# Substitutions in a minibinder against ABC-three component system middle component 7

The target is ABC-three component system middle component 7, from Acinetobacter.

Target sequence: MITPNKTIPLKSSVIYKCIYILEKDFESIYLVDLYRDIISKFDGVDEFLYSIDVLFLLNLVDVDFELGKISRC

Starting binder sequence: SKLYEKFKKIAKEIEEALEDLKKSGYPIDELILIASYLRIKAAYYKILLDMDEETGELSKEEIEELKKEFNNVIEDAKDFLKELREIRKKLNQ

Computed backbone of the complex, before any changes:
Amino acid sequence: MITPNKTIPLKSSVIYKCIYILEKDFESIYLVDLYRDIISKFDGVDEFLYSIDVLFLLNLVDVDFELGKISRC
Amino acid sequence: SKLYEKFKKIAKEIEEALEDLKKSGYPIDELILIASYLRIKAAYYKILLDMDEETGELSKEEIEELKKEFNNVIEDAKDFLKELREIRKKLNQ
């Protein structure tokens, strides 16, 4: 069961986490390499991957599930 | 990898269950979020394990932890599929 964290402060909100991803200058990058670059901005990999999911569903990024890569739309 | 192939089979069943719910008029927006989250987690752990096979940079303990996390994704996917099927049964009542 996946549940959202109800105690996240505003600065730690999903919006800020998504912005940290979008601020990076990439055309295509492995998810693991991207996380390594910005790991200090996140409270664990699950928060990072949730933020990727939100961006994916908003059509702001594409995810290649076979290669584990993310790219800009 | 064997774990990724196992996940892919479950993910295909999830996709089919979601399409079936959508055709029945059930709102699936939140369910799509969960399904895509599971796929993204699987992709992340798959590539991390694949890169280790190429580089050998991870310790035995780190590899076992990654495999444990991937198995957790598989179990979450199984549980999610079970939930989708229960929702579908409820709609037939």

All structures and outcomes here are computational: a structure prediction decides how each design ranks, and nothing is measured in an assay.

## Design 1: K to E at position 41

With the starting binder as the parent sequence, what does reversing this charge in its second helix do?

Result: Predicted binding is far weaker, and the parent sequence stays. Binder K41 forms a salt bridge with target D46 and lies against target L49. The variant cannot be placed reliably, but putting one acid beside another probably turns attraction into repulsion.

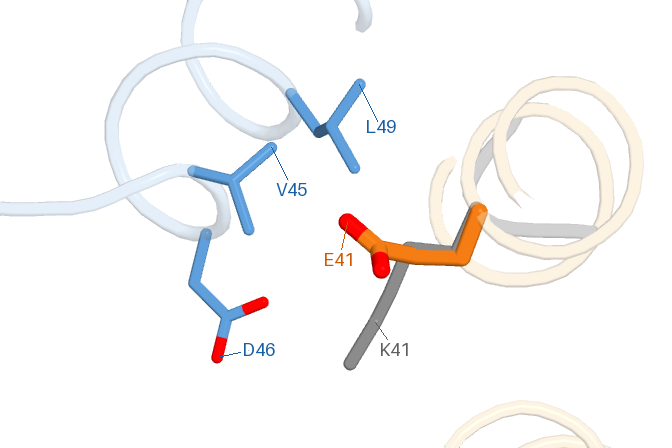
K to E at position 41, overlaid on the parent's pose near target V45, D46 and L49, with the old side chain gray, the new one orange and target residues blue. Only one of the repeated predictions is pictured each time, with dashes for its possible hydrogen bonds; some don't hold up in repeat predictions, and the text doesn't count them.

## Design 2: A to Q at position 43 and E to D at position 83

How does the binder fare with a longer side chain in helix 2 and a shorter acid in helix 3?

Result: It ranks far worse and is set aside. Binder A43 sits against target F65, while binder E83 only grazes target M1. No dependable complex emerges. Glutamine crowding the F65 ring is plausible, though the pair does not isolate it.

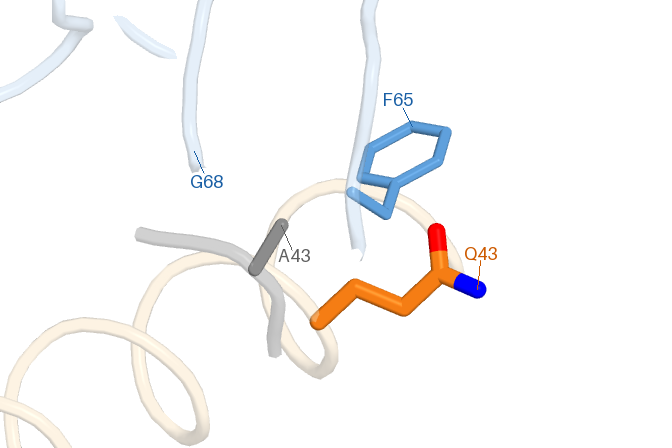
A to Q at position 43, with target F65 and G68.

## Design 3: Y to I at position 44

Can a branched hydrophobic residue stand in for this helix 2 aromatic?

Result: The modelled interaction gets far weaker, so tyrosine stays. Binder Y44 nestles among target L31, V32, V45 and L49. The variant's position is uncertain, but isoleucine is probably too short and differently shaped to fill this hydrophobic patch.

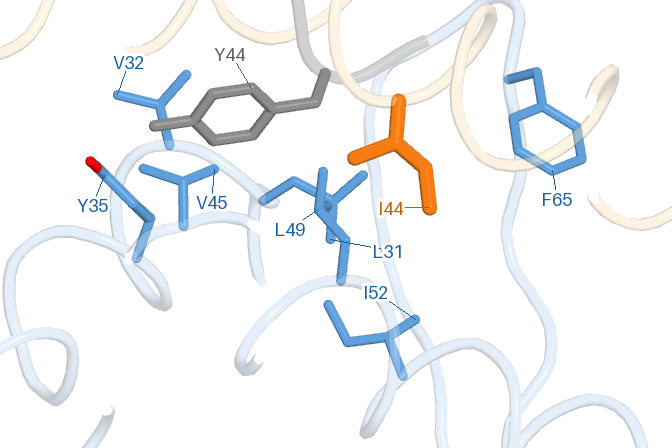
Y to I at position 44, with target L31, V32, V45 and L49.

## Design 4: I to Q at position 32 and R to Q at position 39

What follows when two glutamines enter helix 2?

Result: The design ranks far worse and is dropped. Binder I32 just brushes target L57, and binder R39 lies against target F65. Arginine's long, flat-ended side chain suits an aromatic neighbour, and losing it may matter. With no trustworthy model of the variant, neither substitution can be singled out.

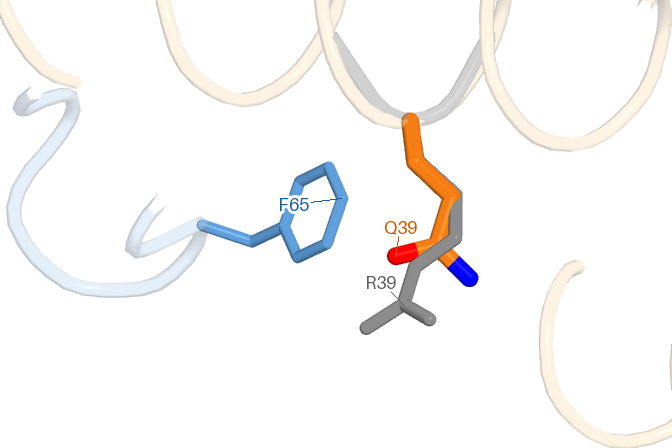
R to Q at position 39, overlaid on the parent's pose beside target F65.

## Design 5: I to R at position 40 and Y to R at position 44

What happens with arginines on neighbouring turns of helix 2?

Result: Predicted binding is far weaker, and neither is kept. Binder I40 is surrounded by target L49, I52, D53, F56, V63 and F65, next to the patch that binder Y44 covers. The variant finds no convincing placement, probably because burying charge in such an oily surface is costly.

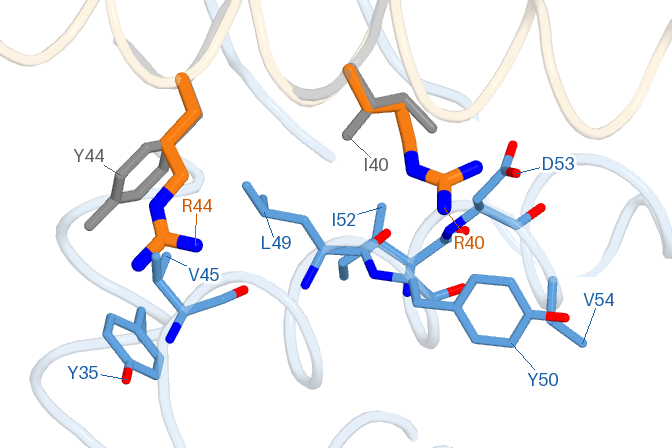
I to R at position 40 and Y to R at position 44, overlaid on the parent's pose near target V45, L49, I52 and D53.

## Design 6: Y to S at position 44

How does a small hydroxyl-bearing residue compare with tyrosine?

Result: Serine ranks far worse and is discarded. No reliable complex is predicted. Without the ring, the binder would leave target L31, V32, V45 and L49 largely uncovered, and a hydroxyl alone apparently cannot compensate.

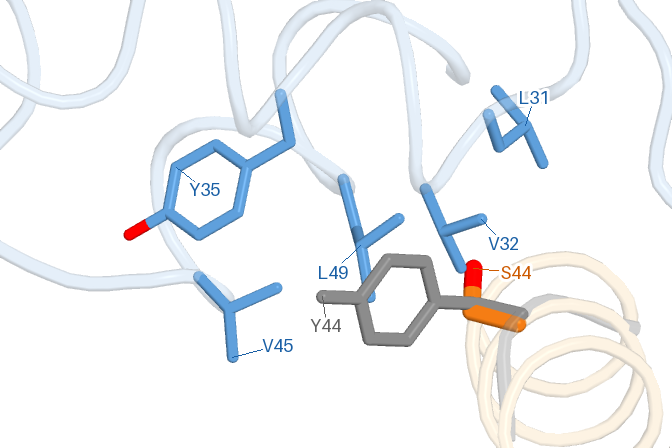
Y to S at position 44, overlaid on the parent's pose near target L31, V32, V45 and L49.

## Design 7: S to Q at position 36 and Y to E at position 37

What comes of changing these adjacent helix 2 residues together?

Result: The modelled interaction gets far weaker, leaving the parent sequence in place. Binder S36 hydrogen-bonds to target D53 and touches F56. Binder Y37 rests against target I2, L49, Y50 and D53, and hydrogen-bonds to the backbone of target D46. The variant's placement is unresolved. Glutamate may be repelled by those acids, and glutamine may not fit serine's space.

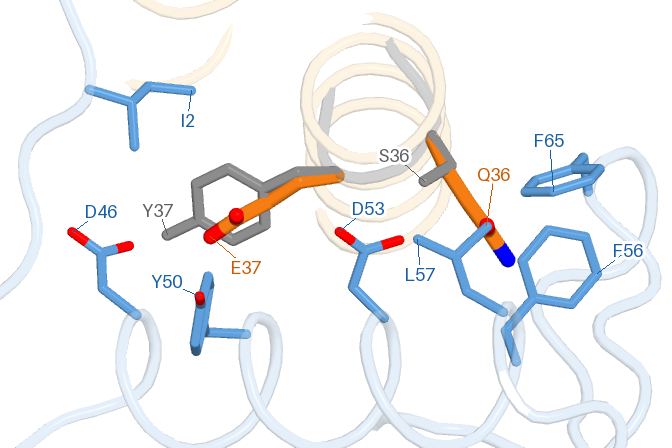
S to Q at position 36 and Y to E at position 37, overlaid on the parent's pose near target D46, Y50, D53 and F56.

## Design 8: S to R at position 36

How does a long, positive side chain do here?

Result: It ranks far worse, so serine stays. Binder R36 still touches target F56, but the hydrogen bond to target D53 disappears and no salt bridge replaces it. Binder I40 loses target F56, binder Y37 loses target I2, and binder I47 shifts from target Y30 to L67. The extra bulk seems to unseat the helix.

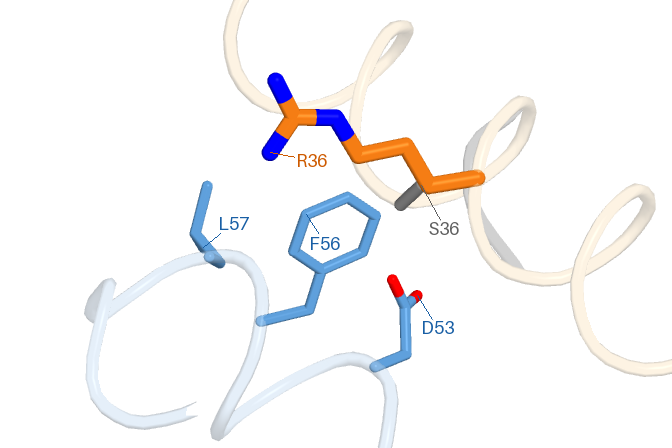
S to R at position 36, with target D53, F56 and L57.

## Design 9: Y to F at position 37 and M to R at position 51

What is the effect of removing a hydroxyl and adding a positive charge further along helix 2?

Result: Predicted binding is stronger, and this design becomes the parent sequence. Binder F37 gives up the hydrogen bond to the target D46 backbone, but keeps the other contacts, including its own backbone hydrogen bond to target D53. Binder M51 touches target Y30 and V32; its arginine replacement keeps Y30 and forms a salt bridge with target D33, despite the like charge of target R36 nearby. That bridge may explain the gain, but neither substitution is tested alone.

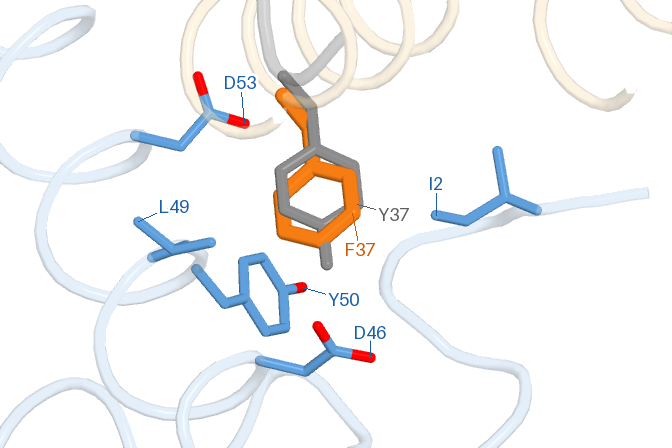
Y to F at position 37, with target I2, D46, L49, Y50 and D53.

## Design 10: L to Y at position 33 and L to W at position 48

What happens when two helix 2 leucines become aromatic?

Result: The pair ranks far worse and is not kept. Binder L33 contacts target P4, Y50 and L57. Tyrosine loses P4, adds D53 and V54, and hydrogen-bonds to Y50. Binder W48 keeps leucine's contact with target V32 and reaches target R36. These mostly added contacts do not explain the drop.

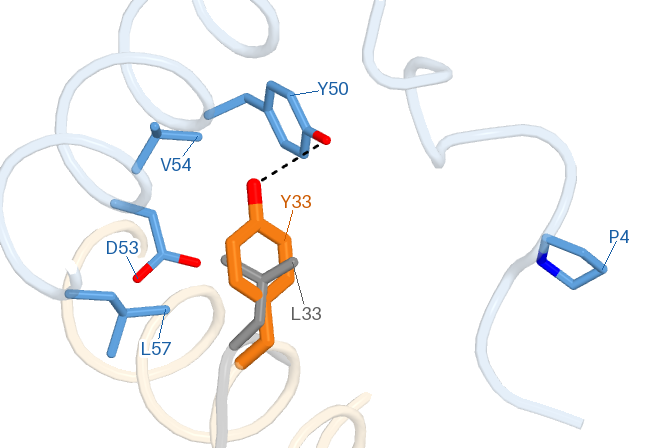
L to Y at position 33, with target P4, Y50, D53, V54 and L57.

## Design 11: L to M at position 33

Does a more flexible hydrophobic side chain make a difference?

Result: Predicted binding is about the same, and the parent sequence stays. Binder M33 loses target P4 but still covers target Y50 and L57, which appears sufficient.

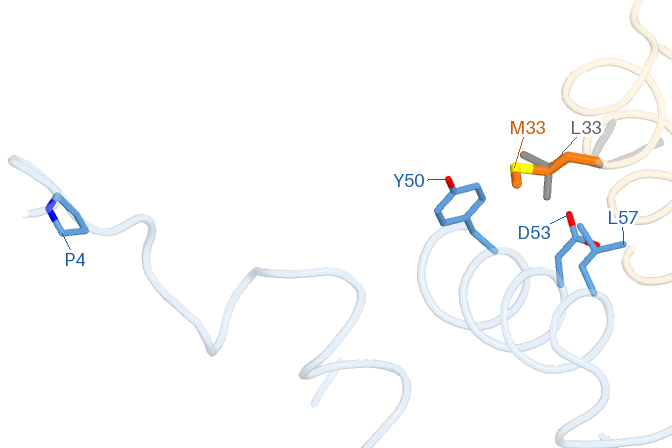
L to M at position 33, with target P4, Y50 and L57.

## Design 12: I to F at position 34 and Y to I at position 44

What if helix 2 gains a ring at one position and loses one at another?

Result: The modelled interaction gets far weaker, and both are dropped. Binder I34 touches target P4, and binder Y44 now reaches target Y35 as well as its earlier partners. The variant cannot be positioned with confidence. Isoleucine at 44 alone ranks far worse in design 3, so it could account for this, leaving the effect of F34 unknown.

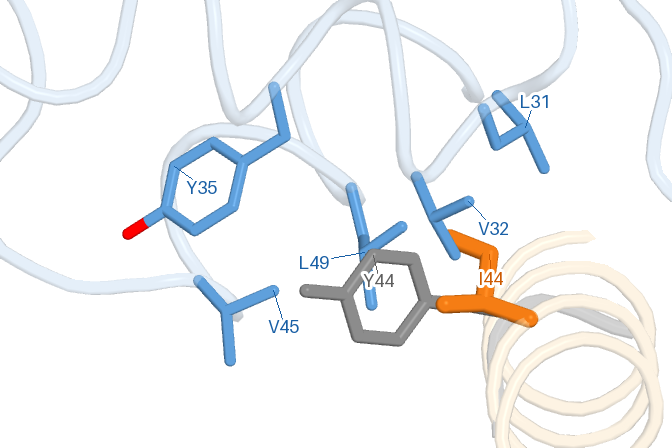
Y to I at position 44, overlaid on the parent's pose near target L31, V32, Y35, V45 and L49.

## Design 13: E to D at position 83

What does shortening this helix 3 acid do by itself?

Result: The ranking is essentially unchanged, and glutamate stays. Binder E83 only skims target M1, and aspartate makes no lasting contact. This points to glutamine at 43 as the likelier cause in design 2, although the parent sequence differs.

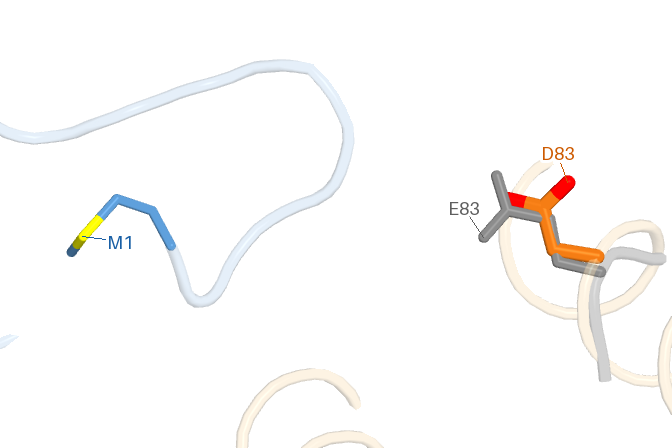
E to D at position 83, with target M1.

## Design 14: Y to F at position 44

How much does this tyrosine's hydroxyl matter?

Result: Predicted binding holds about level, so the parent sequence is retained. Binder F44 meets the same target residues: L31, V32, Y35, V45 and L49. Elsewhere, binder F37 trades packing with target D53 for target D46, and binder L33 loses target Y50. The ring appears to be what this patch needs.

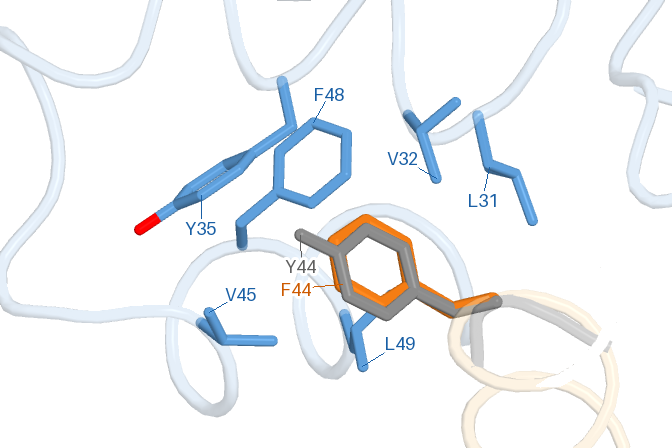
Y to F at position 44, with target L31, V32, Y35, V45 and L49.

## Design 15: K to W at position 41 and I to W at position 47

How do two tryptophans in helix 2 fare?

Result: They rank far worse and are set aside. Replacing binder K41 removes the charge that pairs with target D46, while binder I47 already lies against target Y30, V32 and L67. No credible complex is found; the lost salt bridge, added bulk or both could be responsible.

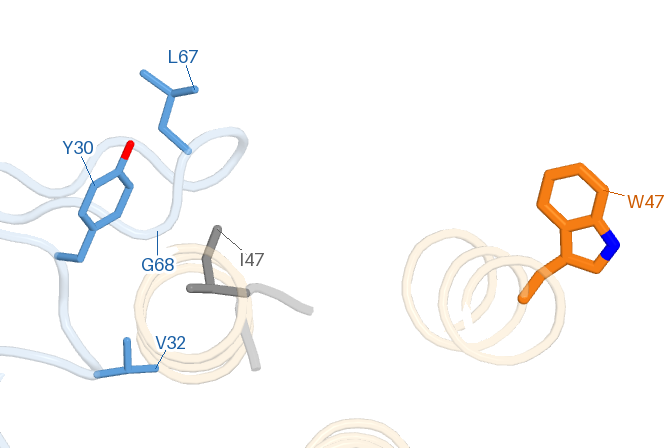
I to W at position 47, overlaid on the parent's pose near target Y30, V32, L67 and G68.

## Design 16: K to P at position 8 and L to F at position 33

What do a proline in helix 1 and a phenylalanine in helix 2 do together?

Result: The modelled interaction is about as strong as before, and neither is carried forward. Proline removes binder K8's salt bridge with target E66, and binder Y4 and K46 also lose their hydrogen bonds to that residue. Binder F33 keeps target Y50 and L57, and exchanges P4 for D53 and V54. Either the E66 contacts matter little or the new packing offsets their loss.

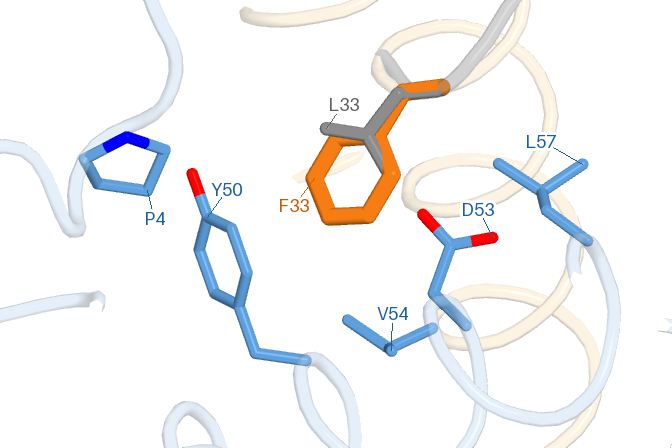
L to F at position 33, with target P4, Y50, D53, V54 and L57.

## Design 17: Y to K at position 44

Can lysine's long chain take the place of the ring?

Result: Predicted binding is far weaker, so tyrosine remains. The variant has no well-defined placement. A slender, charged side chain probably covers target L31, V32, Y35, V45 and L49 poorly, consistent with only aromatic residues holding up here.

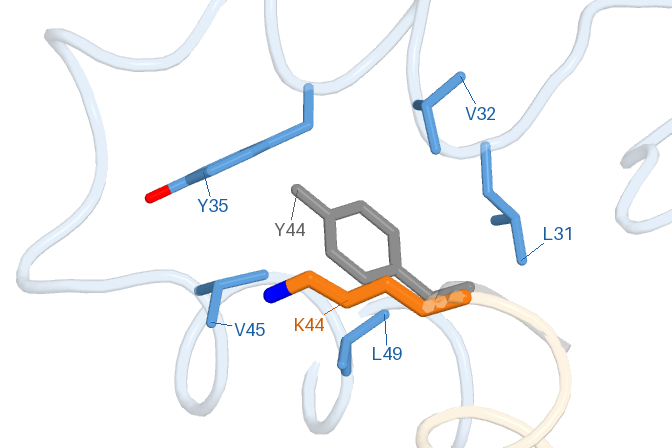
Y to K at position 44, overlaid on the parent's pose near target L31, V32, Y35, V45 and L49.

## Design 18: I to G at position 47

What happens when this helix 2 side chain is removed altogether?

Result: The design ranks better and becomes the parent sequence. Binder I47 presses against target Y30, V32 and L67, whereas glycine only grazes V32. Lost contacts do not themselves explain a gain, and glycine usually destabilizes helices. Removing bulk may let the neighbouring residues settle more comfortably.

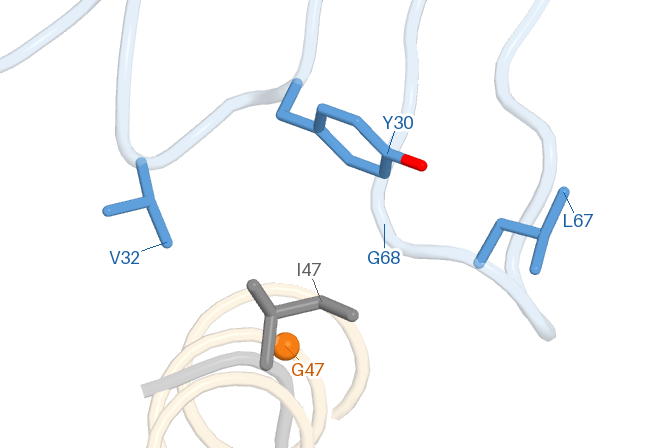
I to G at position 47, with target Y30, V32, L67 and G68.

## Design 19: L to Y at position 33 and D to K at position 50

How does an aromatic residue combine with a charge reversal in helix 2?

Result: The ranking hardly moves, and the parent sequence stays. Binder Y33 adds target D53 and V54 to leucine's contacts with Y50 and L57. Binder D50 has no steady partner, while lysine there reaches target L67. Binder K46 gains a salt bridge with target E66 and binder Y4 a hydrogen bond to the target F65 backbone, but binder F37 loses packing with target D53. With Y33 tolerated here, W48 is the likelier cause in design 10, though it is never isolated.

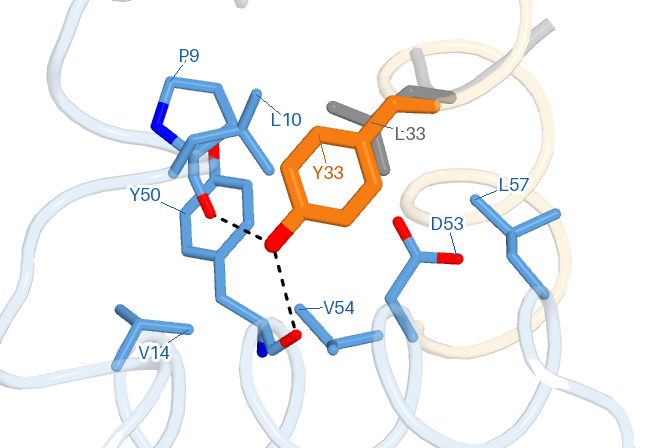
L to Y at position 33, with target Y50, D53, V54 and L57.

## The final design

The best overall is design 18, which carries Y to F at position 37, I to G at position 47 and M to R at position 51. It ranks far better than the starting binder, and its interface is predicted with confidence.

Final binder sequence: SKLYEKFKKIAKEIEEALEDLKKSGYPIDELILIASFLRIKAAYYKGLLDRDEETGELSKEEIEELKKEFNNVIEDAKDFLKELREIRKKLNQ

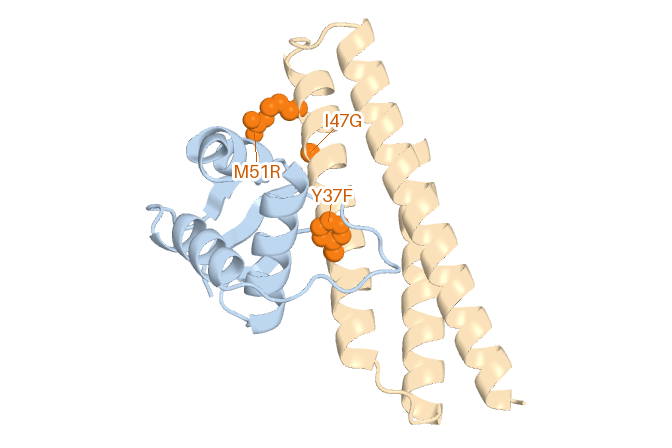
The whole final complex, with the target pale blue, the binder pale orange and the side chains that differ from the start as orange spheres.

## What this target wants from a binder

The predictions favor one helix laid along the target's hydrophobic surface. Binder position 44 needs an aromatic ring, Y or F, against target L31, V32, Y35, V45 and L49. Binder I40 and F37 cover the adjoining surface around target L49 and D53, while A43 and R39 meet target F65; these positions are changed only in pairs, so their individual roles are less certain.

The favored polar contacts are binder K41 with target D46, a small S36 hydrogen-bonding to target D53, and probably binder R51 with target D33. Binder position 47 does better as glycine than isoleucine, and position 33 appears to accept L, M, F or Y.

The predictions disfavor an acid at binder position 41, a non-aromatic residue at 44 and arginine at 36. Less certainly, they argue against charge at 37 or 40 and extra bulk at 43, 47 or 48. Additional contacts do not by themselves mean stronger predicted binding.